The target was the biotin attachment protein from Dictyoglomus, or possibly one domain of it.

Target sequence: MVKNIVMPKVSDVMENGTVTTWLKKEGEKIQKGEPLLEIEVEKAIMEIESEYDGYLRKILVKEGETVPVGTVLAYVTDTLDEEIPE

Starting binder sequence: GYYRGRVILKTKDKKGREVTLIVEFESDSKGTVTVKVINENGREVTFRIRERYIKNPQDVLDVVRENIDIVYKRQ

Predicted starting complex, target first:
Amino acid sequence: MVKNIVMPKVSDVMENGTVTTWLKKEGEKIQKGEPLLEIEVEKAIMEIESEYDGYLRKILVKEGETVPVGTVLAYVTDTLDEEIPE
Amino acid sequence: GYYRGRVILKTKDKKGREVTLIVEFESDSKGTVTVKVINENGREVTFRIRERYIKNPQDVLDVVRENIDIVYKRQ
Repeated sequence: MVKNIVMPKVSDVMENGTVTTWLKKEGEKIQKGEPLLEIEVEKAIMEIESEYDGYLRKILVKEGETVPVGTVLAYVTDTLDEEIPE
Repeated sequence: GYYRGRVILKTKDKKGREVTLIVEFESDSKGTVTVKVINENGREVTFRIRERYIKNPQDVLDVVRENIDIVYKRQ
């Protein structure tokens, strides 16, 4: 099953955020609670943890890009051979 | 520059309720200042601020205030 990593709403007033660093590479196994990326909001850079166990299959939003809350940042799947959206 | 400090910050949350935070900060080796905010119930939130935003220690406190609902999430 394909699970979406989305730009989280970390504050009530947040409208968008910037991906500053991906801490995992495409194809890497990830565990729930593991740091996955860093985002910047209102001058504060913070770590975002994975909500899922699985494999980081595809990064859709690159480092340096600013996107709205809820934007799909990456796909996670249970296995490496699952189909993912293009 | 190099920044290091520990400050007790009394401020207000989004609803105007008074909150007391312990703000600890120190320059790191990554061109940022690492900030740890400890709230009244012992929860900790850590984030970093790019050094170019910091001219004096008060700037750290301003970023904490700007992000009050991140550092003082009650959920």

All complexes were modelled, so structures and binding outcomes alike are predictions rather than measurements.

## Round 1

I8E+E66I was predicted to strengthen binding relative to the starting design. Binder E66, on the helix, had sat near the similarly charged target E42, whereas isoleucine rested against that residue. Relief of repulsion probably contributed, although I8E, in the first strand and without lasting target contact, was not tested separately. This variant became the parent, the design on which further substitutions were made.

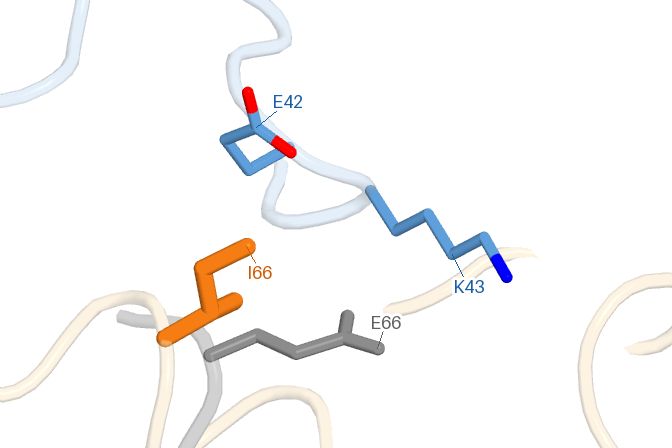
E66I beside target E42 and K43, with the old side chain in gray, the new one in orange and target residues in blue. These views use one predicted model apiece and draw its polar contacts as dashes; the text counts only contacts that most of the models share.

## Round 2

F47M+N67E greatly underperformed the parent in silico. Methionine preserved the contact between the binder's fourth strand and target A44. On the helix, E67 also met A44 but lost the asparagine's hydrogen bond to the target E42 backbone, plausibly because a carboxylate cannot act as a donor. Binder V63 separated from A44, and new contacts from binder K73 and R74 to target S11 and M46, respectively, did not compensate.

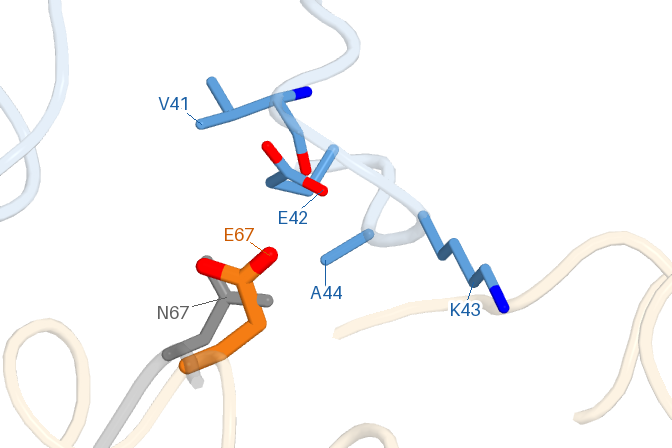
N67E with target V41, E42, K43 and A44.

## Round 3

K14E+N67A was expected to hurt binding severely. Binder loop residue 14 no longer reached target D12, which a glutamate might repel, and alanine removed the hydrogen bond from binder N67 to the target E42 backbone. Binder I70 also lost target V10. The result was consistent with a role for N67, but either substitution could have been responsible.

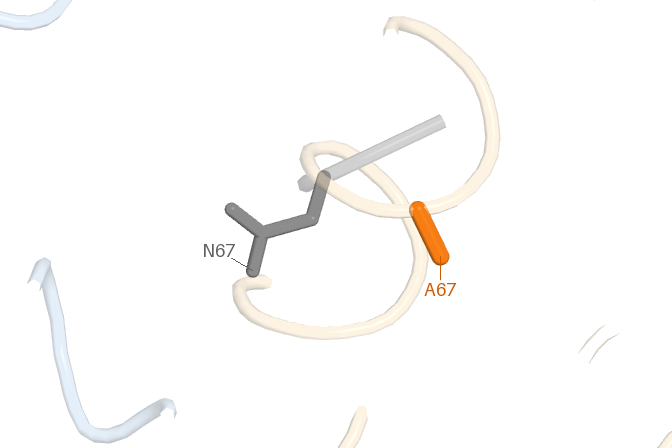
N67A, with the old binder overlaid on the new pose and no target residue near enough to show.

## Round 4

The single substitution Y72L was predicted to stabilize the complex. Neither side chain at this helix position engaged the target consistently. Nearby, however, binder I70 regained contact with target S11, while binder R74 met target M46 and hydrogen-bonded to the target E47 backbone. The benefit therefore appeared indirect, perhaps arising from how the helix was seated. Y72L was carried forward.

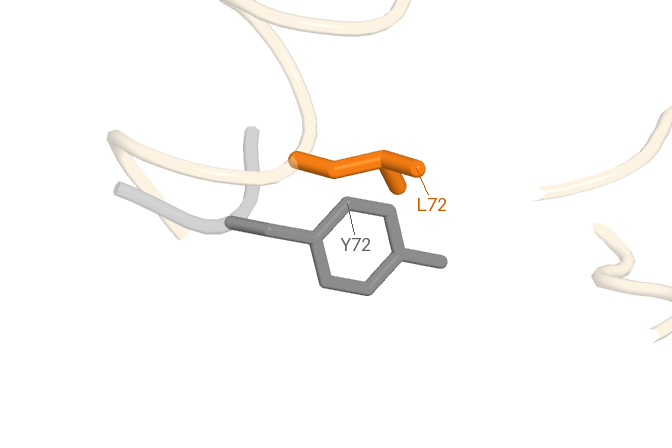
Y72L, with no target residue close enough to be drawn.

## Round 5

I49D+I70Y was predicted to destabilize the complex substantially, and the binder could no longer be placed reliably. In the parent, I70 had nestled among target V10, S11 and M46, while I49, in the fourth strand, only grazed target K43. Tyrosine may have been too bulky for that largely nonpolar patch, or aspartate, a poor strand former, may have disturbed the binder's fold.

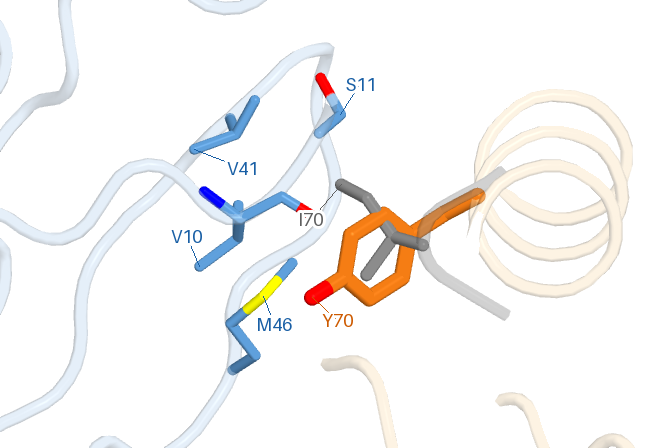
I70Y, with the variant overlaid on the earlier design's pose, beside target V10, S11, V41 and M46.

## Round 6

Y53N left predicted binding essentially unchanged. In this binder loop, asparagine maintained contact with target K43 but lacked the tyrosine's hydrogen bond to target E40. That bond and the aromatic ring thus seemed dispensable, at least with a small polar replacement. The parent kept Y53.

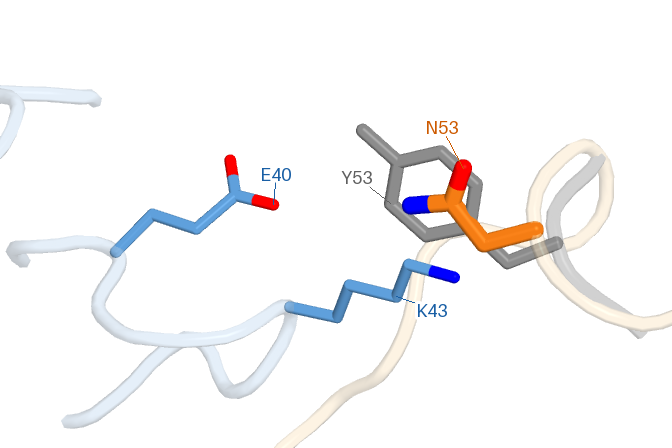
Y53N next to target E40 and K43.

## Round 7

With F47K+R74H, binding was predicted to weaken sharply. Binder F47 had lain against target A44, and binder R74 had engaged target M46 and the E47 backbone. The variant had no dependable modelled placement, so its contacts could not be compared. A charge at a nonpolar contact and the shorter reach of histidine were both plausible causes.

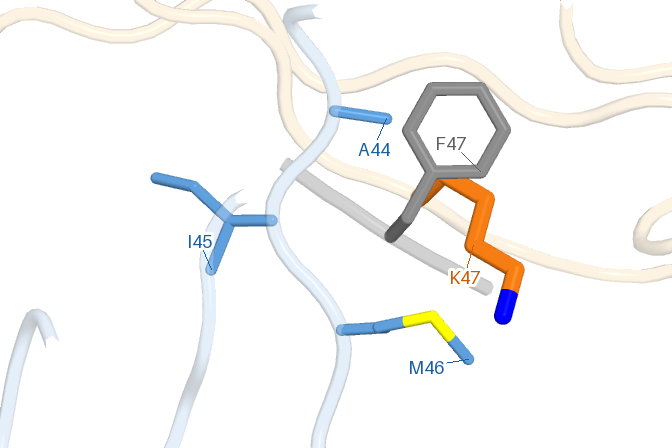
F47K alongside target A44, I45 and M46.

## Round 8

Y53F+V63L underperformed in silico by a wide margin. Both new side chains touched target K43, but F53 lacked the hydroxyl that had bonded to target E40, and L63, on the helix, lost the valine's contact with target A44. Binder I70 gained target V41. Because losing the E40 bond had been tolerated in round 6, a poor fit of the larger leucine seemed the likelier cause, although it was not isolated.

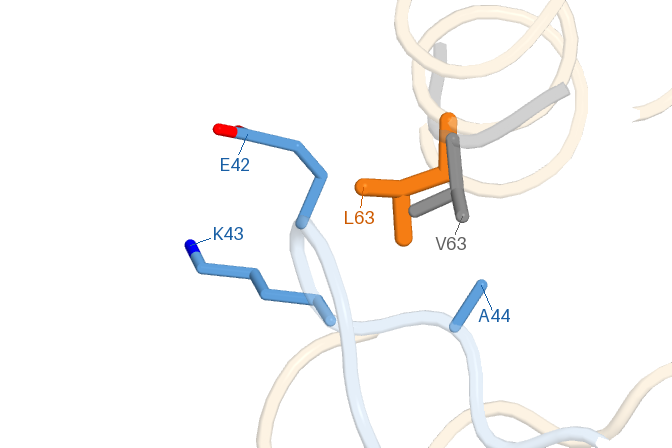
V63L facing target E42, K43 and A44.

## Round 9

R50K+V63S was expected to hurt binding considerably. In the binder's fourth strand, K50 retained both the salt bridge to target E40 and the contact with target I45. The small, polar S63 disengaged from target K43 and A44, and binder Y53 lost its hydrogen bond to E40. The contacts pointed toward lost nonpolar packing at position 63, without excluding a cost from lysine.

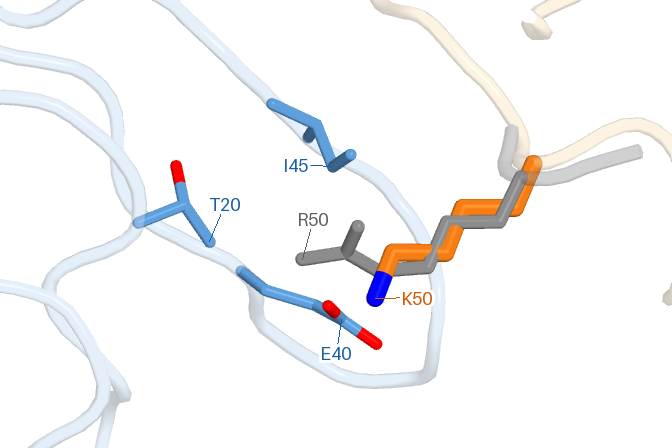
R50K with target T20, E40 and I45.

## Round 10

F47W+V63D was predicted to destabilize the complex markedly. Tryptophan still reached target A44, but binder D63 lost that residue and only brushed target E42 and K43. Hydrogen bonds from binder Y53 to target E40 and from binder R74 to the target E47 backbone also disappeared. A carboxylate near E42 was probably a poor replacement for valine, though the larger ring at 47 may have contributed.

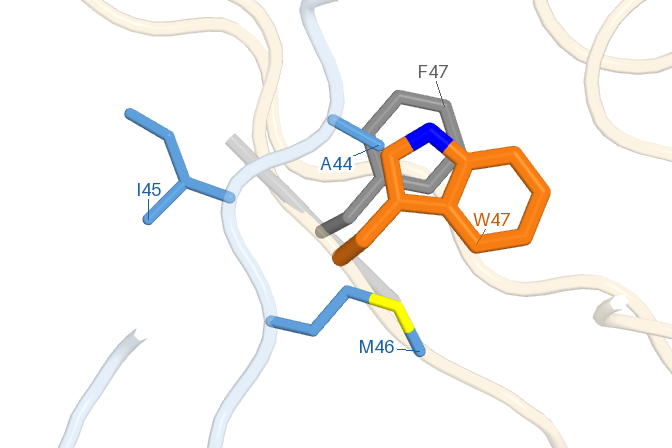
F47W beside target A44, I45 and M46.

## Round 11

R48P+K73E was predicted to weaken binding greatly, and no trustworthy binding arrangement emerged. Binder R48, in the fourth strand, had formed a salt bridge with target E38 while lying against target I45 and pairing with its backbone. Proline lacks both the charge and a backbone amide hydrogen, and likely disrupted this pairing. On the helix, K73E reversed a charge that had formed a salt bridge with target D12.

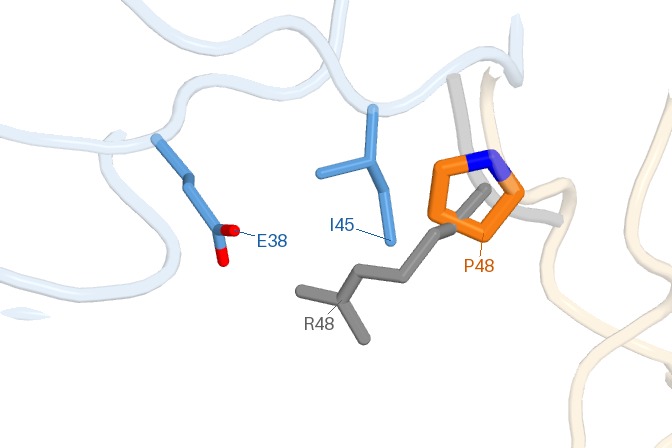
R48P near target E38 and I45.

## Round 12

In silico, Y53K+I66E heavily underperformed the parent. Binder K53 formed a salt bridge with target E40 but gave up the contact with target K43, while binder E66 again placed a negative charge beside target E42. Together with round 1, this suggested that an acid at 66 was unfavorable, although neither round changed that position alone.

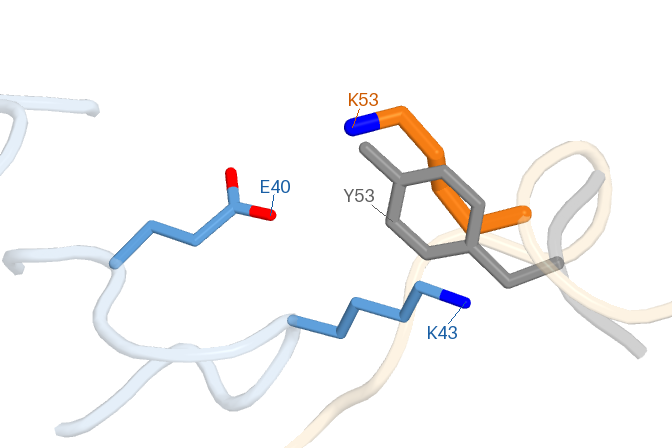
Y53K with target E40 and K43.

## Round 13

R48Y+K73Q was expected to hurt binding. Binder Y48 preserved the backbone hydrogen bond and packing with target I45, but not the salt bridge to target E38. Binder Q73 lost the salt bridge to target D12 and only skimmed target V10. The penalty was smaller than in round 11, possibly because strand pairing survived and no charge was reversed.

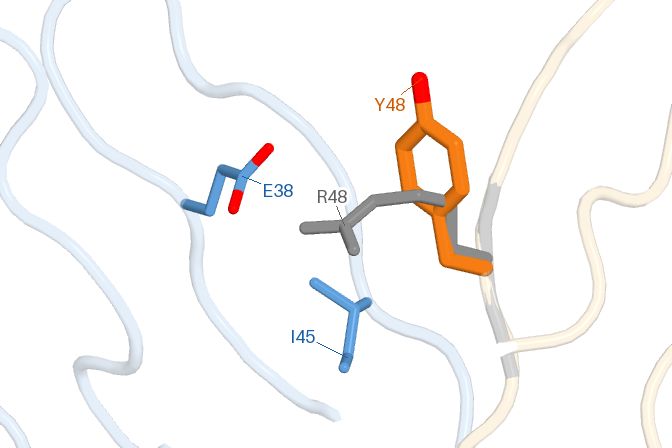
R48Y next to target E38 and I45.

## Round 14

R50Q+V63L was predicted to destabilize the complex strongly. Binder Q50 exchanged the salt bridge with target E40 for a hydrogen bond and no longer touched target I45. As in round 8, binder L63 kept target K43 but lost A44. The recurrence supported a preference for valine, though losing the charge at 50 could also have mattered.

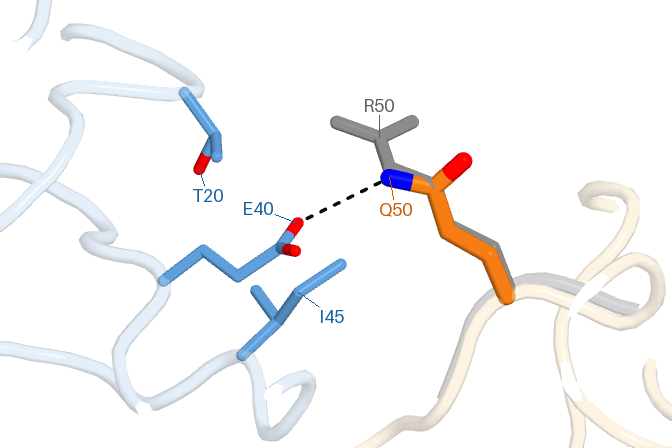
R50Q alongside target T20, E40 and I45.

## Round 15

N67Y+I70L underperformed the parent in silico. Binder Y67 spread across target V10, S11, A44 and M46 and hydrogen-bonded to the backbone of target V41 and E42, but binder L70 retained only marginal contact with V10 and M46. Binder Y53 lost its bond to target E40, and binder V63 and R74 lost target A44 and M46, respectively. Tyrosine may have gained its contacts at its neighbors' expense, or leucine may have fitted poorly.

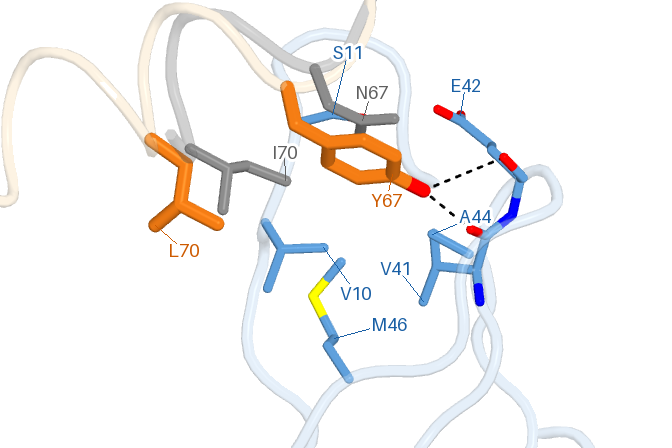
N67Y+I70L, with the old binder overlaid on the new pose, among target V10, S11, V41, E42, A44 and M46.

## Round 16

R48K+Y53K was predicted to weaken binding. Binder K48 reproduced the arginine's interactions with target E38 and I45. Binder K53 replaced the tyrosine's contacts with a backbone hydrogen bond to target K43, without the salt bridge to target E40 seen in round 12. These modest differences did not clearly explain the result.

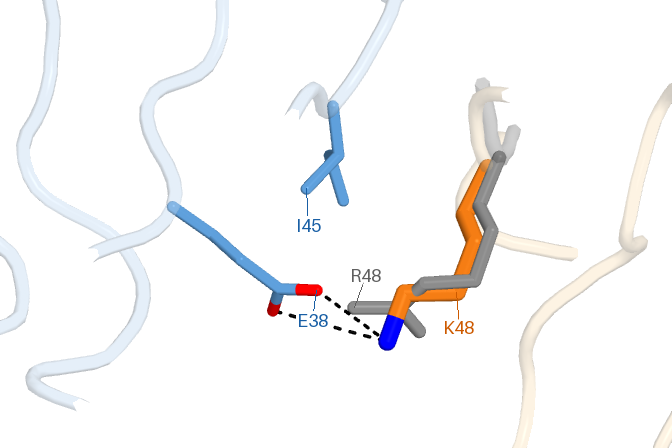
R48K beside target E38 and I45.

## Round 17

G31R+D69E was expected to help binding. On the binder helix, the longer E69 kept the contact with target S11, and also lay against target D12 and hydrogen-bonded to its backbone, although the like charges remained close. Position 31, in the binder's third strand, had no persistent target contact before or after. The added reach at 69 was a plausible but unisolated explanation, and both substitutions were retained.

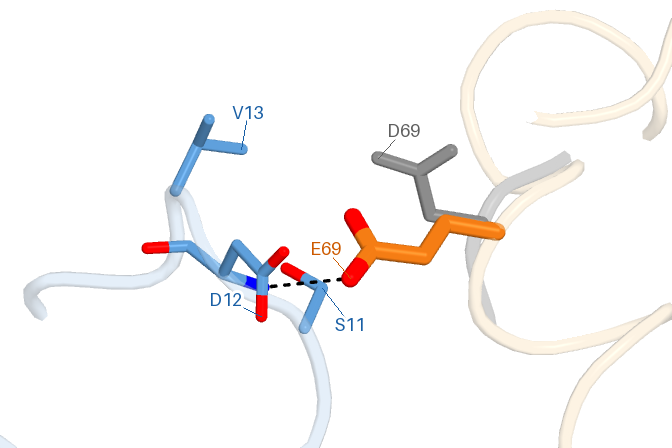
D69E with target S11, D12 and V13.

## Final design and target preferences

The best design carried I8E+G31R+E66I+D69E+Y72L. It greatly outperformed the starting binder in silico, and its interface was modelled with confidence.

Final binder sequence: GYYRGRVELKTKDKKGREVTLIVEFESDSKRTVTVKVINENGREVTFRIRERYIKNPQDVLDVVRINIEIVLKRQ

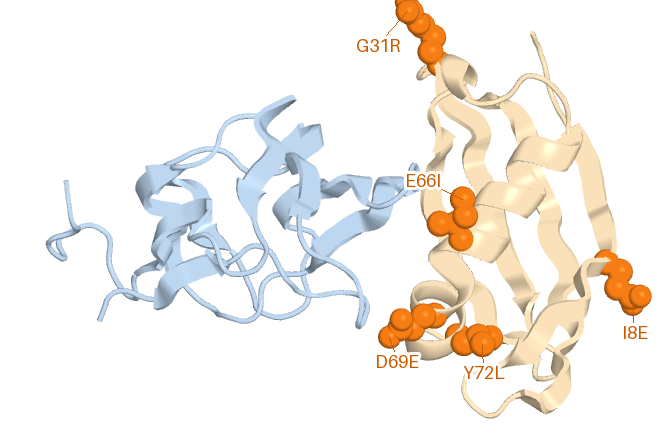
The final complex, with the target in pale blue, the binder in pale orange and side chains that differ from the start as orange spheres.

The predictions favored a binder that paired a strand with target I45 and laid a helix across the adjoining loops. On that strand, they favored F47 against target A44, with R48 and R50 answering target E38 and E40. On the helix, they favored compact V63 against target K43 and A44, nonpolar I66 beside target E42, N67 bonding to the E42 backbone, and I70 against target V10, S11 and M46. Target D12 was met by binder K14 and K73 at its carboxylate and by binder E69 at its backbone, while binder R74 reached target M46 and E47. Binder position 53 tolerated asparagine, and leucine was preferred to tyrosine at 72.

Most substitutions came in pairs, so individual preferences remained inferences. On that basis, the predictions argued against proline in the binder's pairing strand, removing positive charges opposite the target's acids, placing acids at binder positions 63, 66 or 67 near target E42, and changing the size or shape of the β-branched side chains at 63 and 70.